# Minibinder edits against an acylphosphatase-like domain from Bacillariophyta

The target is an acylphosphatase-like domain-containing protein from Bacillariophyta.

Target sequence: MGHASAFLVTPRSSTSPPTTSGNTALFLASTDHGDDDFVAKRIIVKGDVQGGYYRSCVLNEAGRFRRLVGTMSPPDDTDTAEIYVEGNSKMVEGFVRWCKRSKVGMSQVVGVEEVRDEEPTGLYDDFYCKTH

Starting binder sequence: SSELLRRLRHERKSLMAIIKRRFPGDEEKIQTLRDIIVNLILSGADKEEIRRRLSKHMDPNDPDFEDIVNYVFELVEIYKEYRRARR

Predicted starting complex, target first:
Amino acid sequence: MGHASAFLVTPRSSTSPPTTSGNTALFLASTDHGDDDFVAKRIIVKGDVQGGYYRSCVLNEAGRFRRLVGTMSPPDDTDTAEIYVEGNSKMVEGFVRWCKRSKVGMSQVVGVEEVRDEEPTGLYDDFYCKTH
Amino acid sequence: SSELLRRLRHERKSLMAIIKRRFPGDEEKIQTLRDIIVNLILSGADKEEIRRRLSKHMDPNDPDFEDIVNYVFELVEIYKEYRRARR
Repeated sequence: MGHASAFLVTPRSSTSPPTTSGNTALFLASTDHGDDDFVAKRIIVKGDVQGGYYRSCVLNEAGRFRRLVGTMSPPDDTDTAEIYVEGNSKMVEGFVRWCKRSKVGMSQVVGVEEVRDEEPTGLYDDFYCKTH
Repeated sequence: SSELLRRLRHERKSLMAIIKRRFPGDEEKIQTLRDIIVNLILSGADKEEIRRRLSKHMDPNDPDFEDIVNYVFELVEIYKEYRRARR
């Protein structure tokens, strides 16, 4: 179950590796994925998005819980940030829903300004916040 | 294009394994190199640019340096082919 626990961090590189083990051909053959096997989206979030707490929540939800890969834009002085994710289509859609309903502490000032479908790059092995 | 994407993901994983083995436990260095490498591939960098950018973050006299440059360049070329197939 995709939840905000530290357990997910190790599976991308541990005993329950979500990327390697979860992508075995046998599992893919037994599920109905349609055109959704590996997809990408770019999400523009707006509000109190530059704080470390919010950004840690994004890291956990995208990387640890949903095993997505990609980036979040560097912190800056604006009220927007860009989140790029690629991975399993159902996990990407769940992450988009999380972004749309995200509430951080007592604040409800984070929302989704835009969601764009993109072609996946295949270049990411982790989900991380860019520093520049 | 599905096969090219699988090739990209495979070769990218191999390259990152080399990086992680060279800088064990240095998460900050690994993350810096990860980001630089992704940006080089996305920009279609040639070998000279790859060497230039990587030499700021690892010793160019490292016995693995040229192997890493070659891996990154291979990924640049695979990514170009993948993008052409998607267009």

All structures and outcomes here are computed, so a model's assessment of the interface, and no assay, decides how each candidate fares.

## Helix 1 beside the target's T121–L123 stretch

The first candidate, L8W, scores far below the starting design, which is our initial reference. L8 sits on binder helix 1 and only grazes the target's loop residues T121, G122 and L123. With tryptophan there, the model cannot place the binder reliably. The indole may be too bulky, but there are no trustworthy new contacts to confirm that.

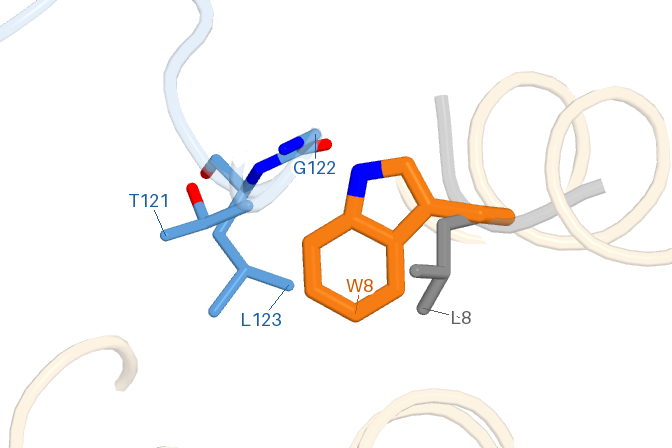
L8W is laid onto the earlier design's pose near target T121, G122 and L123, with the old side chain gray, the new one orange and target residues blue. These views use one predicted model apiece and draw its polar contacts as dashes; the discussion ignores those that don't recur across predictions.

## Helix 4 at the target's E119 and P120

Y82R is predicted to be very damaging. The tyrosine, on binder helix 4, hydrogen-bonds to the backbone of target P120. Arginine instead lies against target E119 and forms a salt bridge with it, while the binder shifts and its D35 comes away from target Y128. The new charge pair apparently does not make up for the lost backbone bond and altered pose.

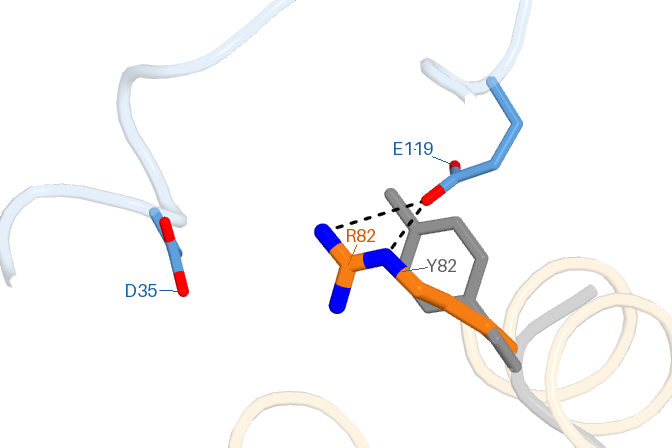
Y82R is shown with target D35 and E119, the old binder laid onto the new pose.

Y82V gives a poorer predicted binder. Valine cannot donate a side-chain hydrogen bond and finds no stable contact with the target. In the shifted pose, binder R86 takes over bonding to the target's P120 backbone, but binder R9 leaves target F38, and binder R12 swaps its backbone partner from target Y124 to L123. A small edit on helix 4 thus rearranges helix 1 as well.

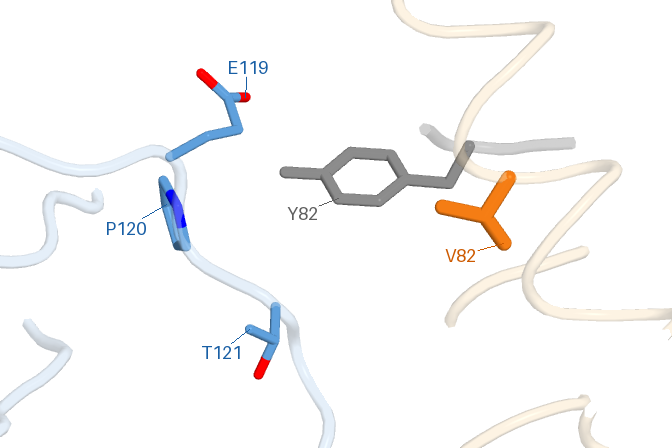
Y82V is shown beside target E119, P120 and T121.

R86F is expected to hurt badly. Near the end of helix 4, the arginine both rests on target E119 and pairs with its charge. Phenylalanine keeps the touch but cannot form the salt bridge. The binder also moves, and its M16 and K20 lose target D125, although its R12 gains a salt bridge there. An exposed carboxylate probably makes a poor partner for a nonpolar ring.

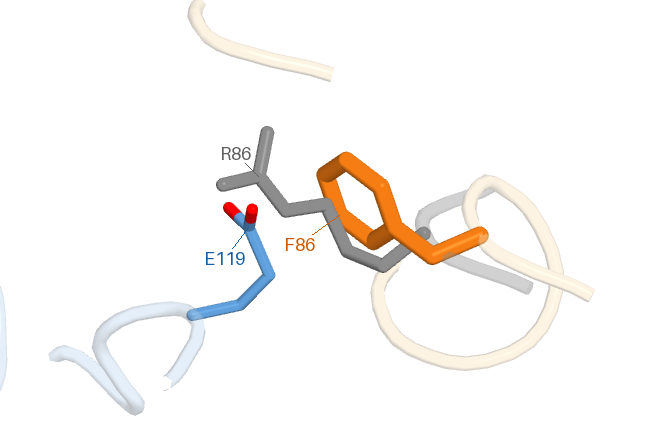
R86F is shown with target E119, the old binder laid onto the new pose.

## Helix 1 at the target's D125

M16H scores well below the reference. The helix 1 methionine lies against D125 in the target's loop, whereas histidine hardly reaches it. The pose changes, breaking the salt bridge from binder K20 to that aspartate and the bond from binder R12 to the target's Y124 backbone. A flexible chain seems to fit here better than a shorter, rigid polar ring.

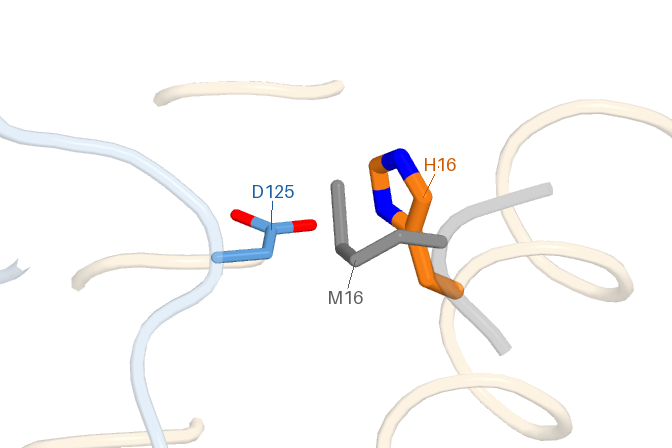
M16H is shown next to target D125.

## Back to helix 4 and the P120 backbone

Y82N is a much poorer predicted binder. Asparagine can donate a hydrogen bond, but it is probably too short to replace the tyrosine's link to target P120, and it makes no lasting contact. As the binder moves, its R12 picks up a salt bridge to target D125, but its K20 and R34 both lose theirs.

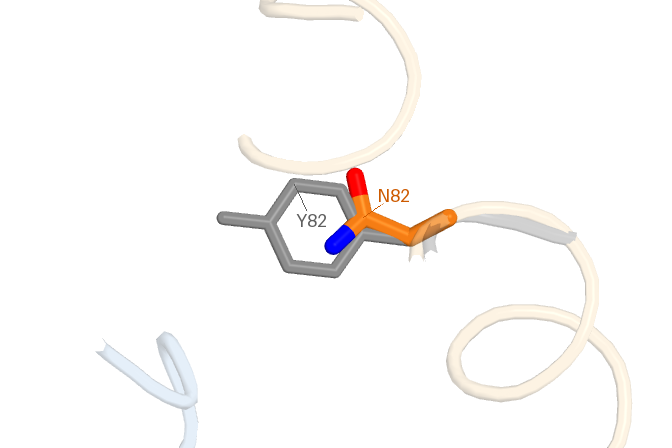
Y82N is shown with the old binder laid onto the new pose and no target residue near enough to draw.

The next candidate, Y82E, also falls far below the reference. Glutamate has no donor to offer the target's P120 backbone and brings negative charge near target E119. It settles on no partner, and in the altered pose binder M16 and K20 leave target D125. Every replacement at position 82 so far loses the backbone bond and moves the binder, suggesting that this bond helps set the pose.

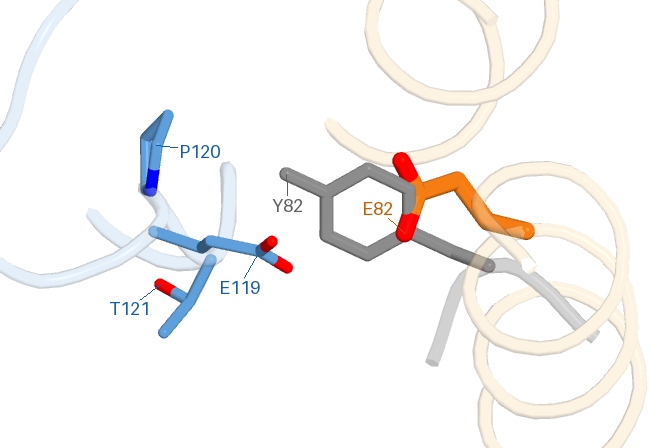
Y82E is shown beside target E119, P120 and T121.

## Helix 1 over the target's L123–D125

R12F is predicted to be advantageous and becomes the reference. The helix 1 arginine lies across target L123, Y124 and D125 and hydrogen-bonds to the Y124 backbone. Phenylalanine gives up that bond but covers the same residues, and its ring plausibly suits the leucine and tyrosine better than a charged group does.

The binder resettles, so that its L5 meets target P120, its L8 meets target G122 and its K20 gains a salt bridge to target D126. Binder Q31 and D35 let go of target Y128, so the predicted gain may owe something to the whole rearrangement.

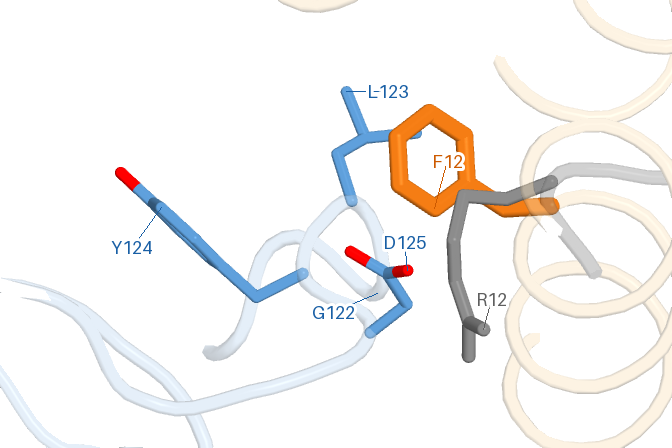
R12F is shown against target G122, L123, Y124 and D125.

## Helix 2 and the target's D125–H132 segment

Made on the R12F design, D35E is expected to hurt. The aspartate on binder helix 2 now just brushes target H132. The longer glutamate reaches target Y128 and hydrogen-bonds to target T131, and binder Q31 returns to Y128. However, binder K20 and R34 both lose their salt bridges to target D126, which may matter more than the added contacts.

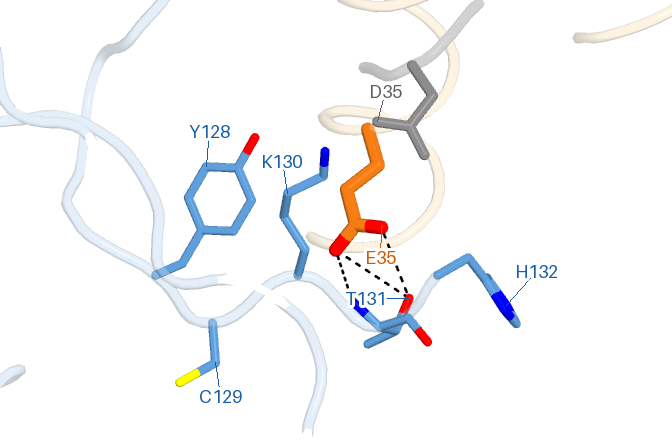
D35E is shown with target Y128, C129, K130, T131 and H132.

R34N is predicted to be severely damaging. From helix 2, the arginine pairs with the target's D125 and D126 and lies against the strand residue Y128. Short, neutral asparagine only skims D125 and Y128, and the salt bridge from binder K20 to target D126 goes too. This acidic turn appears to call for both reach and positive charge.

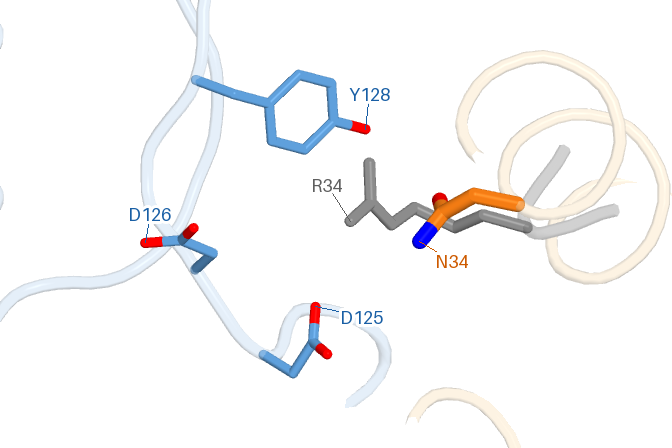
R34N is shown facing target D125, D126 and Y128.

## Helix 1 at the target's aspartate pair and F38

K20Y scores below the reference. The helix 1 lysine forms salt bridges with target D125 and D126, while tyrosine offers a neutral hydrogen bond to D125. Binder R34 loses target D126 as well. Binder Y79 gains contact with target T121, but this seems poor compensation for less charge pairing at the aspartates.

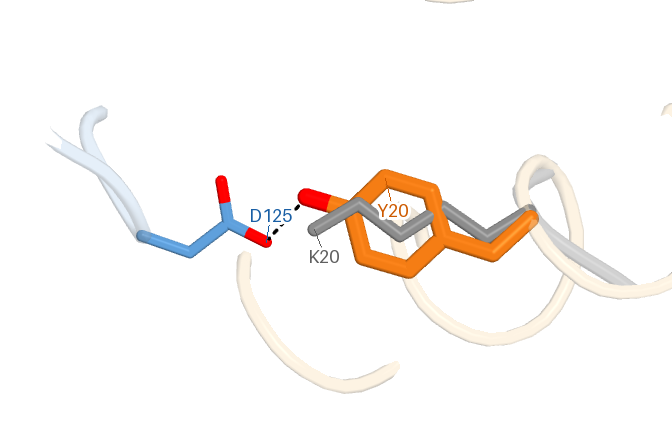
K20Y is shown with target D125, the old binder laid onto the new pose.

R9K makes a far poorer predicted binder. Both arginine and lysine at this helix 1 position rest against the target's strand residue F38 and loop residue G122. Nearby, though, binder L5 loses target P120 and binder L8 loses target G122 and L123, while binder D35 gains a hydrogen bond to target Y128. Arginine's flat guanidinium may sit better on this surface than lysine's amine, although the contacts at position 9 do not distinguish them.

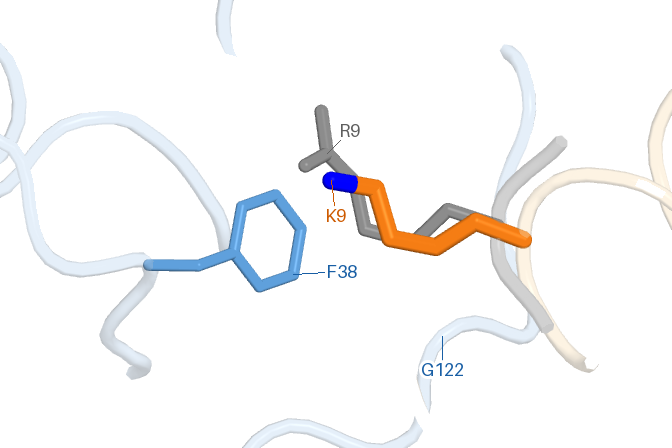
R9K is shown against target F38 and G122.

## Helix 2 at the target's L123 backbone

V38Q is a better predicted binder and takes over as the reference, with R12F retained. The helix 2 valine simply touches target L123. Glutamine reaches further, hydrogen-bonding to the L123 backbone and lying against target Y124, and binder Q31 regains target Y128.

Binder L8 loses its contacts with target G122 and L123, and binder R34 no longer pairs with target D126. The likely benefit is that the amide satisfies a backbone polar group in the loop, which valine cannot do.

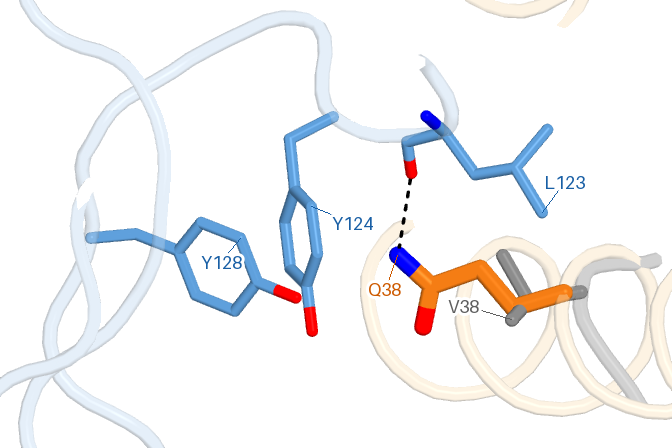
V38Q is shown with target L123, Y124 and Y128.

## Helix 4, at and away from the interface

On the design carrying R12F and V38Q, Y82R is predicted to be tolerated, scoring level with the reference, so the tyrosine stays. This time arginine preserves the hydrogen bond to the target's P120 backbone, and binder L8 regains target L123. The same edit lost that bond in the starting design and scored far lower. Keeping the bond therefore seems more important than having an aromatic ring, and whether arginine manages it depends on the rest of the binder.

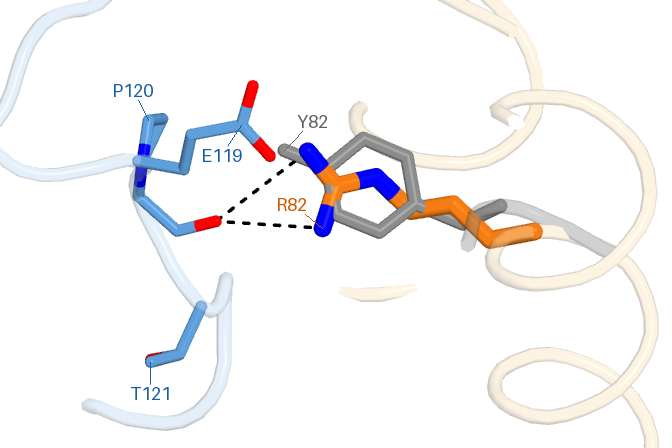
Y82R is shown beside target E119, P120 and T121.

E74D is expected to make no real difference and is not carried forward. Neither acid at this helix 4 position holds a contact with the target. The edit shortens the side chain and keeps its charge, so it plausibly leaves the interface undisturbed.

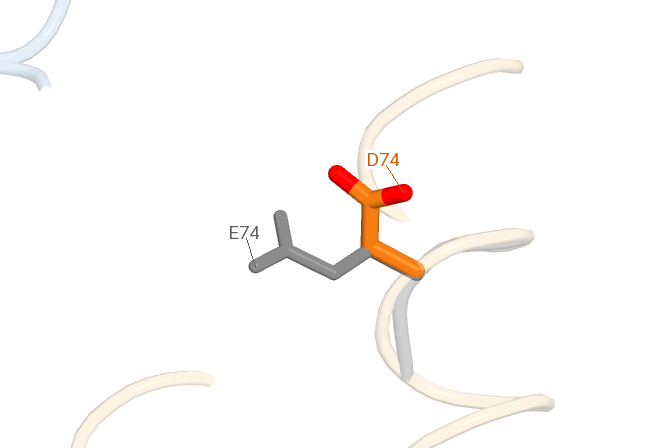
E74D is shown with the old binder laid onto the new pose and no target residue within drawing range.

## Helix 1 at the target's F38 and G122

R9K, now made alongside R12F and V38Q, again scores far below the reference. Lysine touches target F38 and G122 just as arginine does, and no change shows up elsewhere. The contacts do not explain the drop, but its recurrence suggests that positive charge alone is not enough here.

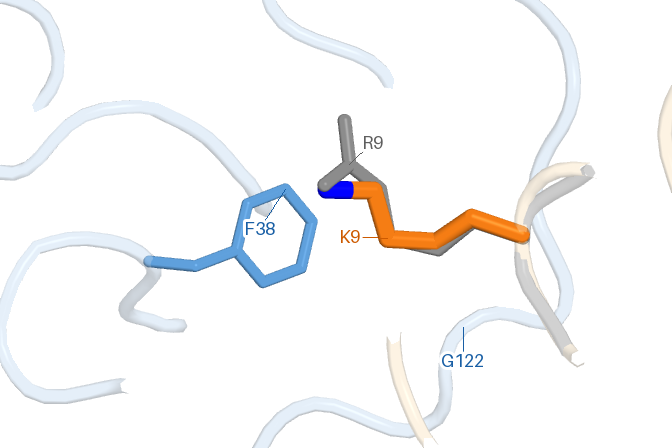
R9K is shown with target F38 and G122, the old binder laid onto the new pose.

## The whole interface

The best design carries R12F and V38Q. It scores above the starting design, and its interface is predicted with confidence.

Final binder sequence: SSELLRRLRHEFKSLMAIIKRRFPGDEEKIQTLRDIIQNLILSGADKEEIRRRLSKHMDPNDPDFEDIVNYVFELVEIYKEYRRARR

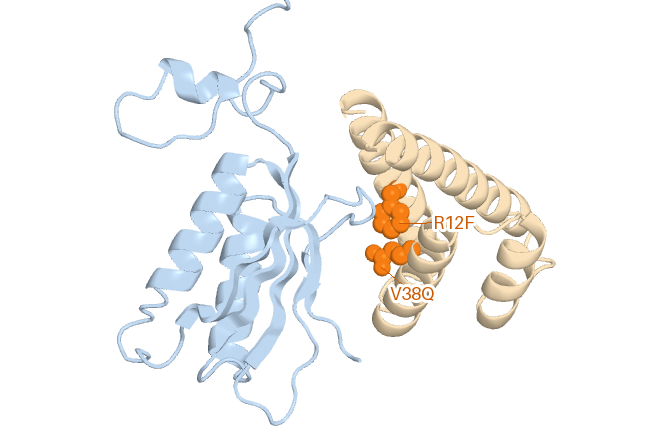
The final complex shows the target in pale blue and the binder in pale orange, with the side chains changed by R12F and V38Q as orange spheres.

The predictions favor a binder that follows the target's loop from E119 to D126 and reaches the strand residues F38 and Y128. At the center, around target L123 and Y124, they favor an aromatic ring at binder position 12 and a glutamine at 38 that can bond to the backbone. Binder I41, L42 and Y79 also cover target L123, though no candidate tests them.

For the acidic residues, the predictions favor long, positive side chains: binder K20 and R34 at the target's D125–D126 pair, and binder R86 at target E119. Binder position 82 does best with a long donor that reaches the target's P120 backbone, with tyrosine the more dependable choice. Methionine is preferred to histidine at binder position 16, and arginine to lysine at 9.

The predictions argue against tryptophan at binder position 8, short or acidic side chains at 82, and neutral replacements at 20, 34 or 86. They also disfavor lengthening binder D35 to glutamate, which gains contacts near the target's C-terminus but loses salt bridges to its D126.